# Substitutions in a minibinder against a Fibrobacter FISUMP protein

The target is a FISUMP domain-containing protein from Fibrobacter, and the sequence here may be a single domain of it. Its site combines a short stretch of helix with neighbouring loops, offering both hydrophobic and charged side chains.

Target sequence: GRLYNFENAKKACLEGFHMPTKAEWNELLAFAGKEKQVGTVLKAGYGWDPIKGTNNYGNGKDELGFGAKAGGAHFAKSDVPLKERKFEAAGQKAFFWTAEGEVLVFFHDKDIAKFEKFNPEYGASLRCIKD

Starting binder, 91 residues: MSDEELSEIYDAVLAALERAGSTGPLFLLLNDDTITAAYRDASGRRRIIRVPADLPPDEVIRRIELAIEAVRRHPERLRDKPLTEEDLEEL

Folding the sequences together gives this model.
Amino acid sequence: GRLYNFENAKKACLEGFHMPTKAEWNELLAFAGKEKQVGTVLKAGYGWDPIKGTNNYGNGKDELGFGAKAGGAHFAKSDVPLKERKFEAAGQKAFFWTAEGEVLVFFHDKDIAKFEKFNPEYGASLRCIKD
Amino acid sequence: MSDEELSEIYDAVLAALERAGSTGPLFLLLNDDTITAAYRDASGRRRIIRVPADLPPDEVIRRIELAIEAVRRHPERLRDKPLTEEDLEEL
């Protein structure tokens, strides 16, 4: 999936759709389950790094069809060529923009999801929802 | 599948859920090849219905409406997994 800085993410949803608020994300999380279940429910069944030294993969079960992919982020301003920085946390994390400018984060090695502050110049994933 | 088509499906499925007594949110989720409707039925249980995304919108709606009605009629025939067309035919 494509990564967006915050300004581009705010403009990317088509007419009739919008970037989810933290409250809207929390509705999905509450539907998904308890705090230590949401990652398993929402993460994609592939593409998440294994936990080193174990046979355990970080993949979820994708029970709702949300399919959070471990797309990571990039930590460069939009005017820095992408080829000059590696994507960070690919395989290890997913970062999804919220309308408030924080990101919802999923982890390969944890079953929680949490909101974190994020630099608006960095690139993160976007999921649009119907108005 | 276009955004207009997805919006049409969402509105129809939401109306069907209201008729079936669901009071919770509808999550209508599109991946590359699957549309998933996730909701809580009238008893508060999670229900997950998946249909192929390459179907016409009216066929997607029809299949999801059928599944919602089957769940309403047979709520104790629970599956931990998404309901399929074959599962519905057994109800």

Every structure and binding outcome here comes from computation, with nothing measured in an experiment. Each mutant carries one substitution in the binder and is compared with the working design, the best one so far.

## Isoleucine 48 to histidine

Q: What happens when we change isoleucine 48 to histidine in the binder's third strand?

A: The modelled interaction gets weaker. Ile48 rests against target Leu64, whereas the histidine mutant cannot be placed reliably on the target. A polar ring is probably a poor partner for that leucine.

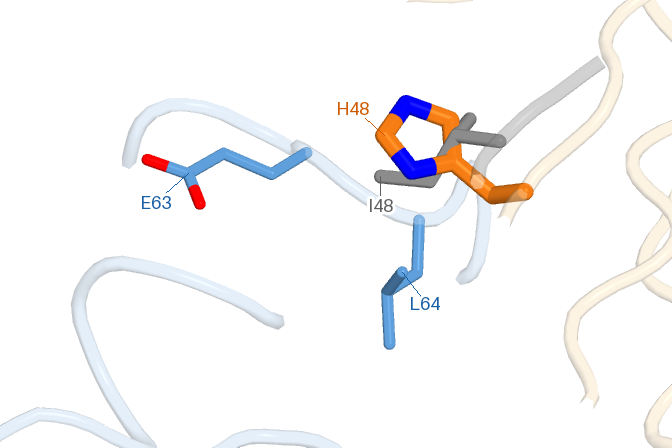
Isoleucine 48 to histidine near target Glu63 and Leu64, with the old side chain gray, the new one orange and target residues blue. Throughout, dashed lines are the polar contacts of just the one model drawn; the text follows the consensus of the predictions, so the two can differ.

## Isoleucine 35 to valine

Q: How does isoleucine 35 to valine, in the second strand, fare?

A: It comes out ahead in the prediction. Neither side chain keeps a steady contact with the target, and binder Arg46 loses its salt bridge to target Glu63, so the contacts do not explain the gain. Val35 joins the working design.

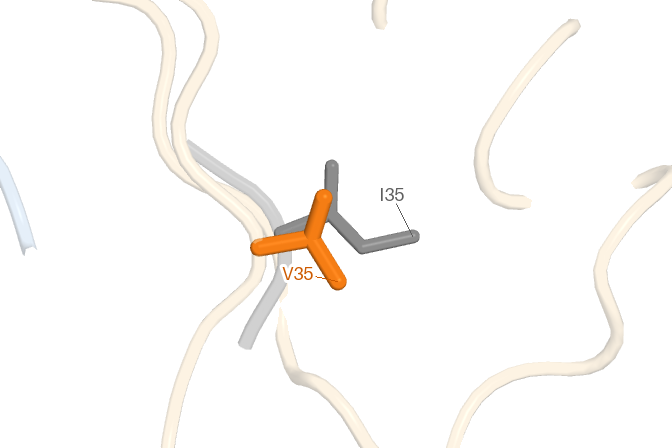
Isoleucine 35 to valine, with no target residue close enough to draw.

## Tyrosine 10 to proline

Q: What does tyrosine 10 to proline do in the first helix?

A: The predicted effect is strongly negative. Tyr10 lies against target Lys130; with proline, the model finds no dependable binding arrangement. Proline removes the aromatic surface and lacks the backbone NH a helix needs, and either could matter.

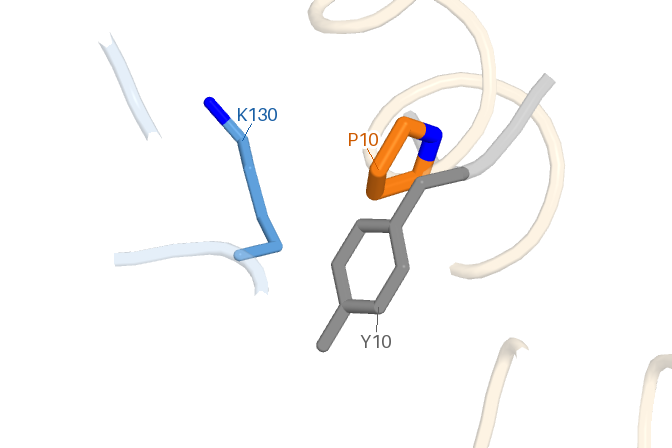
Tyrosine 10 to proline beside target Lys130.

## Alanine 38 to glutamine

Q: And alanine 38 to glutamine, in the second strand?

A: This mutant is a much poorer predicted binder. The methyl group of Ala38 meets target Phe31, and with glutamine the placement of the binder becomes uncertain. There is probably too little room for a long polar side chain.

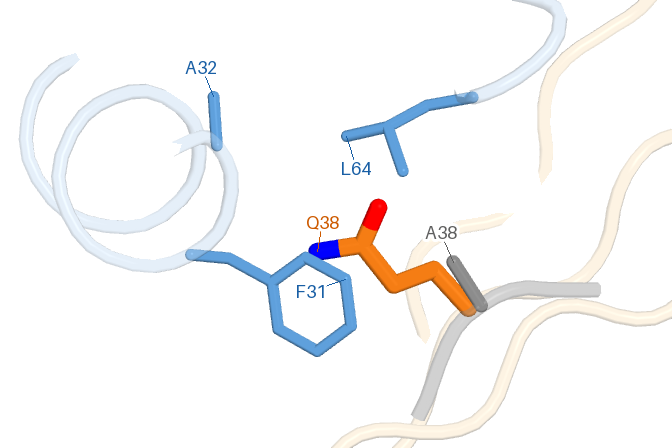
Alanine 38 to glutamine, laid onto the earlier design's pose, near target Phe31, Ala32 and Leu64.

## Arginine 47 to phenylalanine

Q: What follows from arginine 47 to phenylalanine in the third strand?

A: The modelled interaction gets stronger. Both side chains only graze target Phe31, so the benefit may be indirect. Binder Arg50 trades a hydrogen bond to the backbone of target Glu63 for a salt bridge with target Asp62, and binder Pro82 now meets Glu63. Phe47 is carried forward alongside Val35.

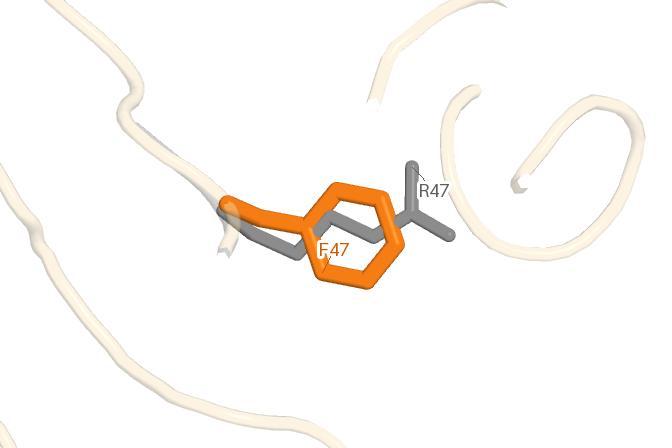
Arginine 47 to phenylalanine, with no target residue near enough to show.

## Leucine 29 to lysine

Q: How does the first strand respond when we change leucine 29 to lysine?

A: The mutant falls far behind in the prediction. Leu29 sits against target Leu28, Leu64 and Phe66, while the lysine version yields no trustworthy complex. Burying a charge in this hydrophobic patch is likely to be costly.

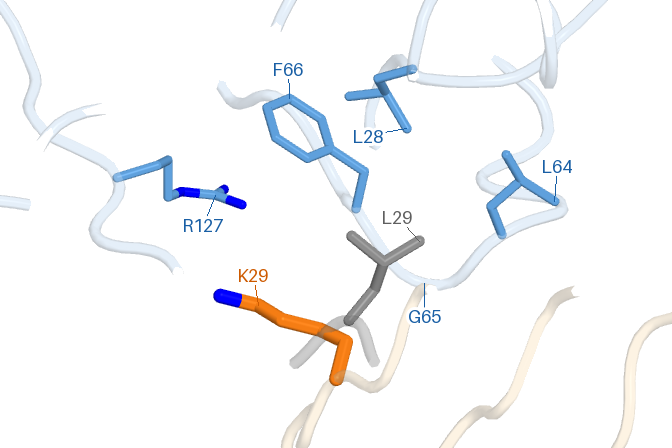
Leucine 29 to lysine among target Leu28, Leu64, Gly65, Phe66 and Arg127.

## Arginine 40 to threonine

Q: What about arginine 40 to threonine, in the second strand?

A: The modelled interaction gets much weaker. Arg40 leans on target Phe31, which threonine hardly reaches, and binder Pro82 loses touch with target Glu63. Arginine's long chain and flat charged tip suit an aromatic ring, so reach is a plausible explanation.

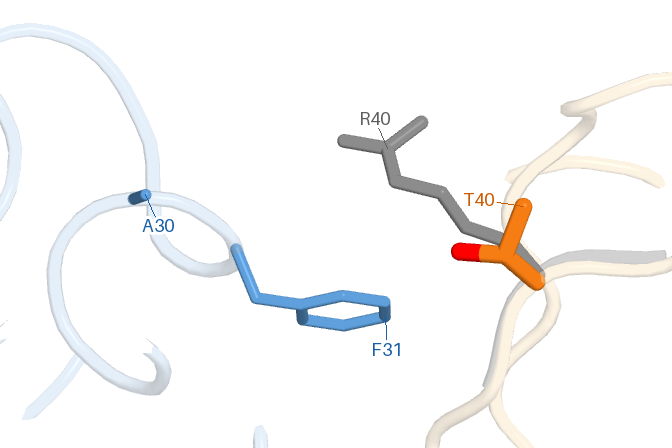
Arginine 40 to threonine near target Ala30 and Phe31.

## Leucine 29 to arginine

Q: Where does leucine 29 to arginine leave us?

A: With a far poorer predicted binder. Arginine touches target Gly65 but gives up leucine's contacts with target Leu28, Leu64 and Phe66. Binder Arg50 regains its bond to the target Glu63 backbone, but the salt bridges from binder Asp32 and Arg50 to target Lys69 and Asp62, respectively, disappear. As with lysine, charge seems unsuited to this patch.

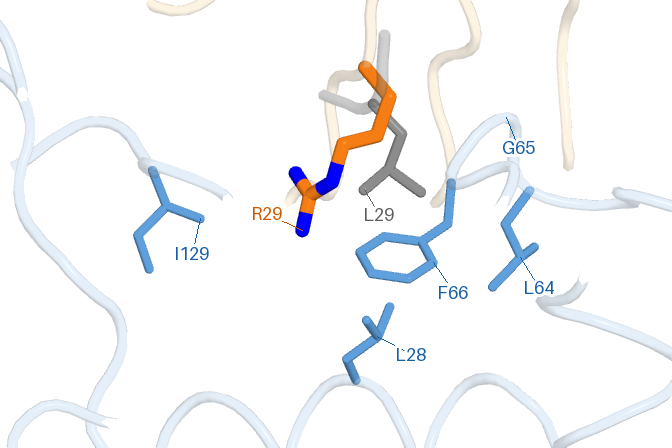
Leucine 29 to arginine near target Leu28, Leu64, Gly65 and Phe66.

## Serine 7 to aspartate

Q: What is the effect of serine 7 to aspartate in the first helix?

A: The predicted effect is large and negative. Serine touches target Phe17 and Lys130. Aspartate adds a salt bridge to Lys130 but leaves Phe17, and binder Leu29 loses target Phe66. The new charge pair apparently cannot repay the lost packing.

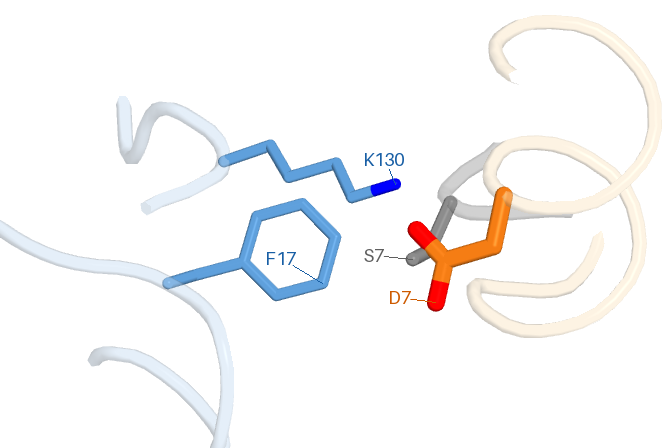
Serine 7 to aspartate beside target Phe17 and Lys130.

## Aspartate 32 to isoleucine

Q: In the loop after the first strand, how does aspartate 32 to isoleucine compare?

A: It comes out well behind in the prediction. Asp32 hydrogen-bonds to target Tyr46 and forms a salt bridge with target Lys69. Isoleucine can do neither and makes no lasting contact, while binder Arg50 loses its bridge to target Asp62. This spot appears to need a polar group.

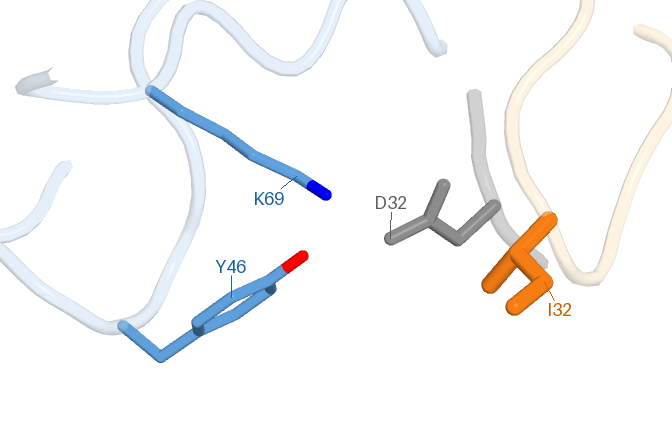
Aspartate 32 to isoleucine near target Tyr46 and Lys69.

## Asparagine 31 to tyrosine

Q: What do we get from asparagine 31 to tyrosine in the first strand?

A: Predicted binding becomes much weaker. Asn31 touches target Gly65 and hydrogen-bonds to its backbone and to target Asp62. Tyrosine instead bonds to target Tyr46 and spreads over target Asp62, Gly65, Phe66, Gly67 and Lys69, while binder Asp32 loses its bridge to Lys69. Broader contact seems a poor substitute for a compact polar fit.

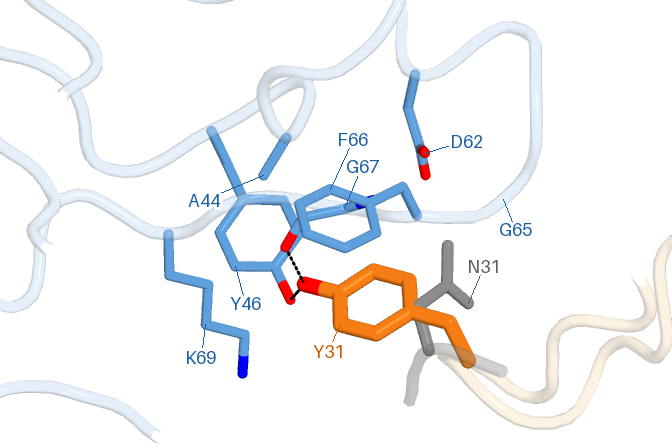
Asparagine 31 to tyrosine among target Tyr46, Asp62, Gly65, Phe66, Gly67 and Lys69.

## Proline 82 to glycine

Q: Does proline 82 to glycine, in a late loop, make a difference?

A: Yes, the predicted effect is sharply negative. Proline rests on target Glu63, and glycine keeps no stable contact. Binder Arg50 also swaps its bridge to target Asp62 for a bond to the Glu63 backbone. Beyond removing a contact, glycine may loosen the loop.

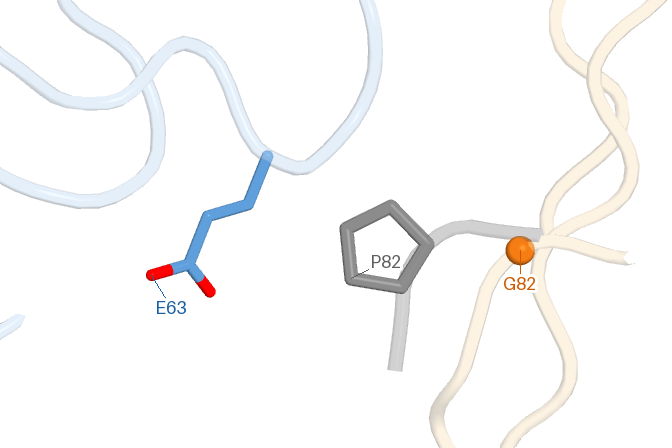
Proline 82 to glycine beside target Glu63.

## Asparagine 31 to aspartate

Q: How about asparagine 31 to aspartate?

A: The mutant is a much poorer predicted binder. Aspartate gains a salt bridge to target Lys69, and binder Arg50 bonds to the target Glu63 backbone. But asparagine's hydrogen bonds to target Asp62 and Gly65 vanish, and a negative charge now sits near Asp62. Despite the similar shape, losing the amide donor and adding repulsion probably outweigh the gains.

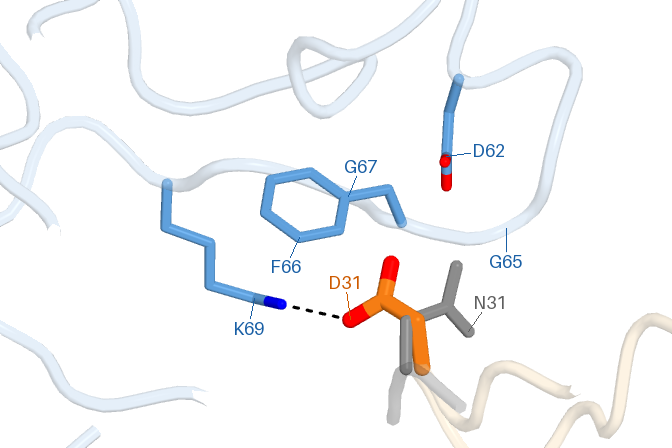
Asparagine 31 to aspartate near target Asp62, Gly65 and Lys69.

## Phenylalanine 27 to arginine

Q: What does phenylalanine 27 to arginine bring to the first strand?

A: The modelled interaction weakens greatly. The binder's Phe27 covers target Glu27, Leu28 and Phe31; with arginine, no convincing binding position emerges. Although arginine could in principle pair with the glutamate, this part of the target helix seems to prefer a hydrophobic ring.

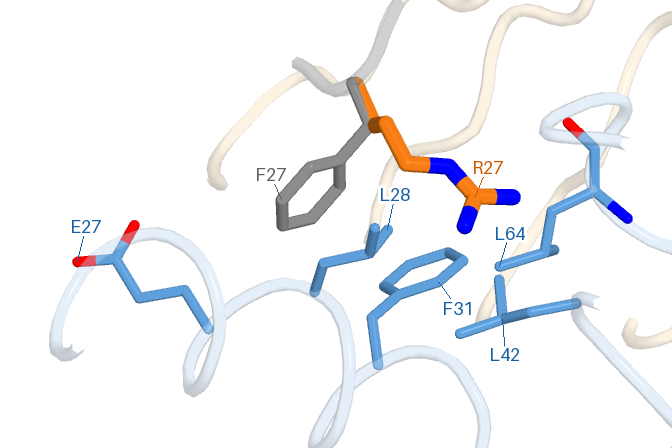
Phenylalanine 27 to arginine, laid onto the earlier design's pose, near target Glu27, Leu28 and Phe31.

## Threonine 36 to alanine

Q: What happens with threonine 36 to alanine in the second strand?

A: It lands far behind in the prediction. Thr36 both presses against target Leu64 and hydrogen-bonds to its backbone. Alanine only brushes target Leu64 and Gly65, and binder Asn31 loses its bond to Gly65. Threonine's hydroxyl and methyl groups may both help seat this target loop.

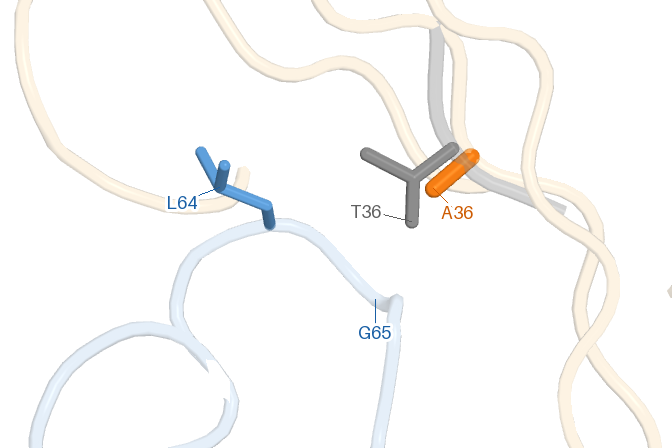
Threonine 36 to alanine beside target Leu64 and Gly65.

## Asparagine 31 to methionine

Q: How does asparagine 31 to methionine turn out?

A: The predicted effect is heavily negative. Methionine touches target Gly67, without asparagine's hydrogen bonds to target Asp62 and Gly65. Taken with tyrosine and aspartate, this suggests a preference for a small, neutral amide.

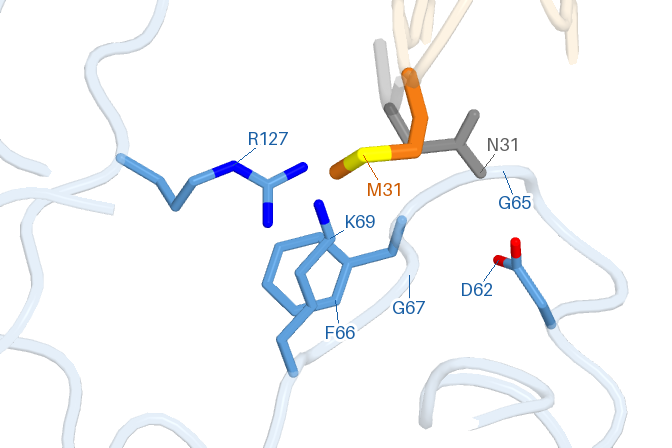
Asparagine 31 to methionine near target Asp62, Gly65, Gly67 and Lys69.

## Isoleucine 48 to leucine

Q: What should we expect from isoleucine 48 to leucine?

A: A much poorer predicted binder. Leucine keeps the contact with target Leu64 and adds target Phe31, though binder Asn31 loses its bond to the target Gly65 backbone. The local contacts do not explain so large a drop. Since histidine also loses ground, isoleucine's branched shape, well suited to strands, may matter.

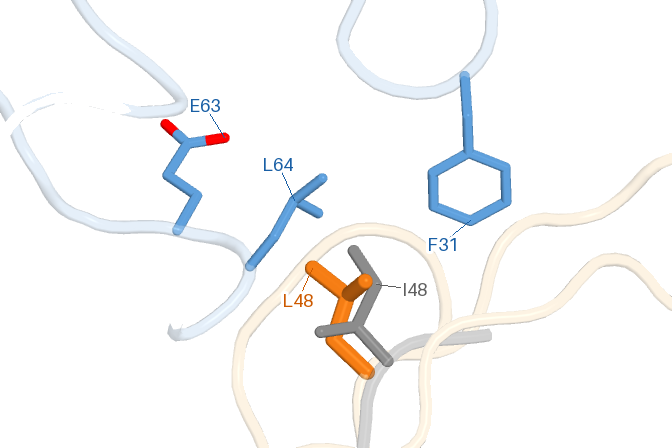
Isoleucine 48 to leucine near target Phe31, Glu63 and Leu64.

## Leucine 29 to phenylalanine

Q: What does leucine 29 to phenylalanine do?

A: The mutant is a better predicted binder. The ring keeps leucine's contacts with target Leu28, Leu64 and Phe66 and adds target Gly65, which binder Thr36 now also touches. Binder Asn31 gains a hydrogen bond to target Lys69 and loses the one to Gly65.

Binder Asp32 loses its bridge to Lys69 and lies near the like-charged target Asp62, which in turn loses its bridge to binder Arg50. Fuller hydrophobic coverage plausibly outweighs these costs. Phe29 enters the working design.

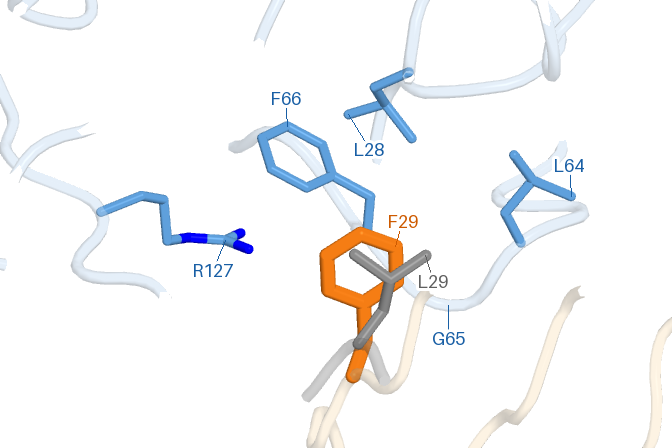
Leucine 29 to phenylalanine among target Leu28, Leu64, Gly65, Phe66 and Arg127.

## The resulting design

The best design combines isoleucine 35 to valine, arginine 47 to phenylalanine and leucine 29 to phenylalanine. It comes out far ahead of the starting binder in the prediction, and its interface is modelled with confidence.

Final sequence: MSDEELSEIYDAVLAALERAGSTGPLFLFLNDDTVTAAYRDASGRRFIIRVPADLPPDEVIRRIELAIEAVRRHPERLRDKPLTEEDLEEL

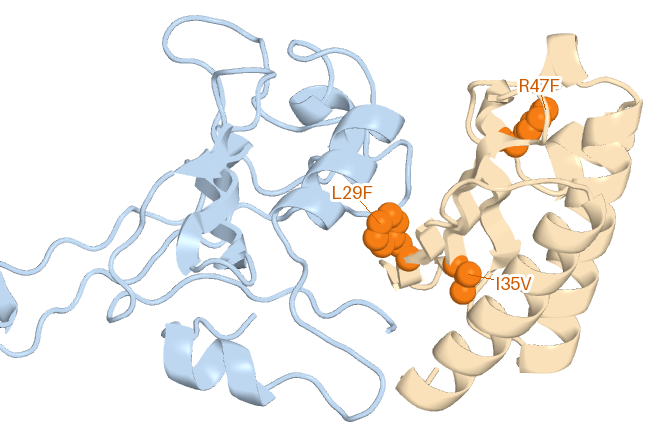
The whole final complex, with the target pale blue, the binder pale orange and side chains that differ from the start as orange spheres.

## What this target wants from a binder

The predictions favor hydrophobic coverage of target Leu28, Phe31, Leu64 and Phe66. On the binder, that means aromatic rings at 27 and 29, a small alanine at 38, a long arginine at 40 and isoleucine at 48. Around the neighbouring target loops, they favor Asn31, Asp32, Thr36 and Pro82. In the first helix, Ser7 and Tyr10 suit the patch around target Phe17 and Lys130.

Binder Asp3, Asp11, Arg46 and Arg50 also contact the target, but their importance is untested. Val35 and Phe47 are favored despite little or no direct contact.

The predictions disfavor positive charge at binder positions 27 and 29, proline in the first helix, and trimming side chains that reach the target. An added salt bridge or a wider contact does not by itself improve predicted binding when it disturbs the existing fit.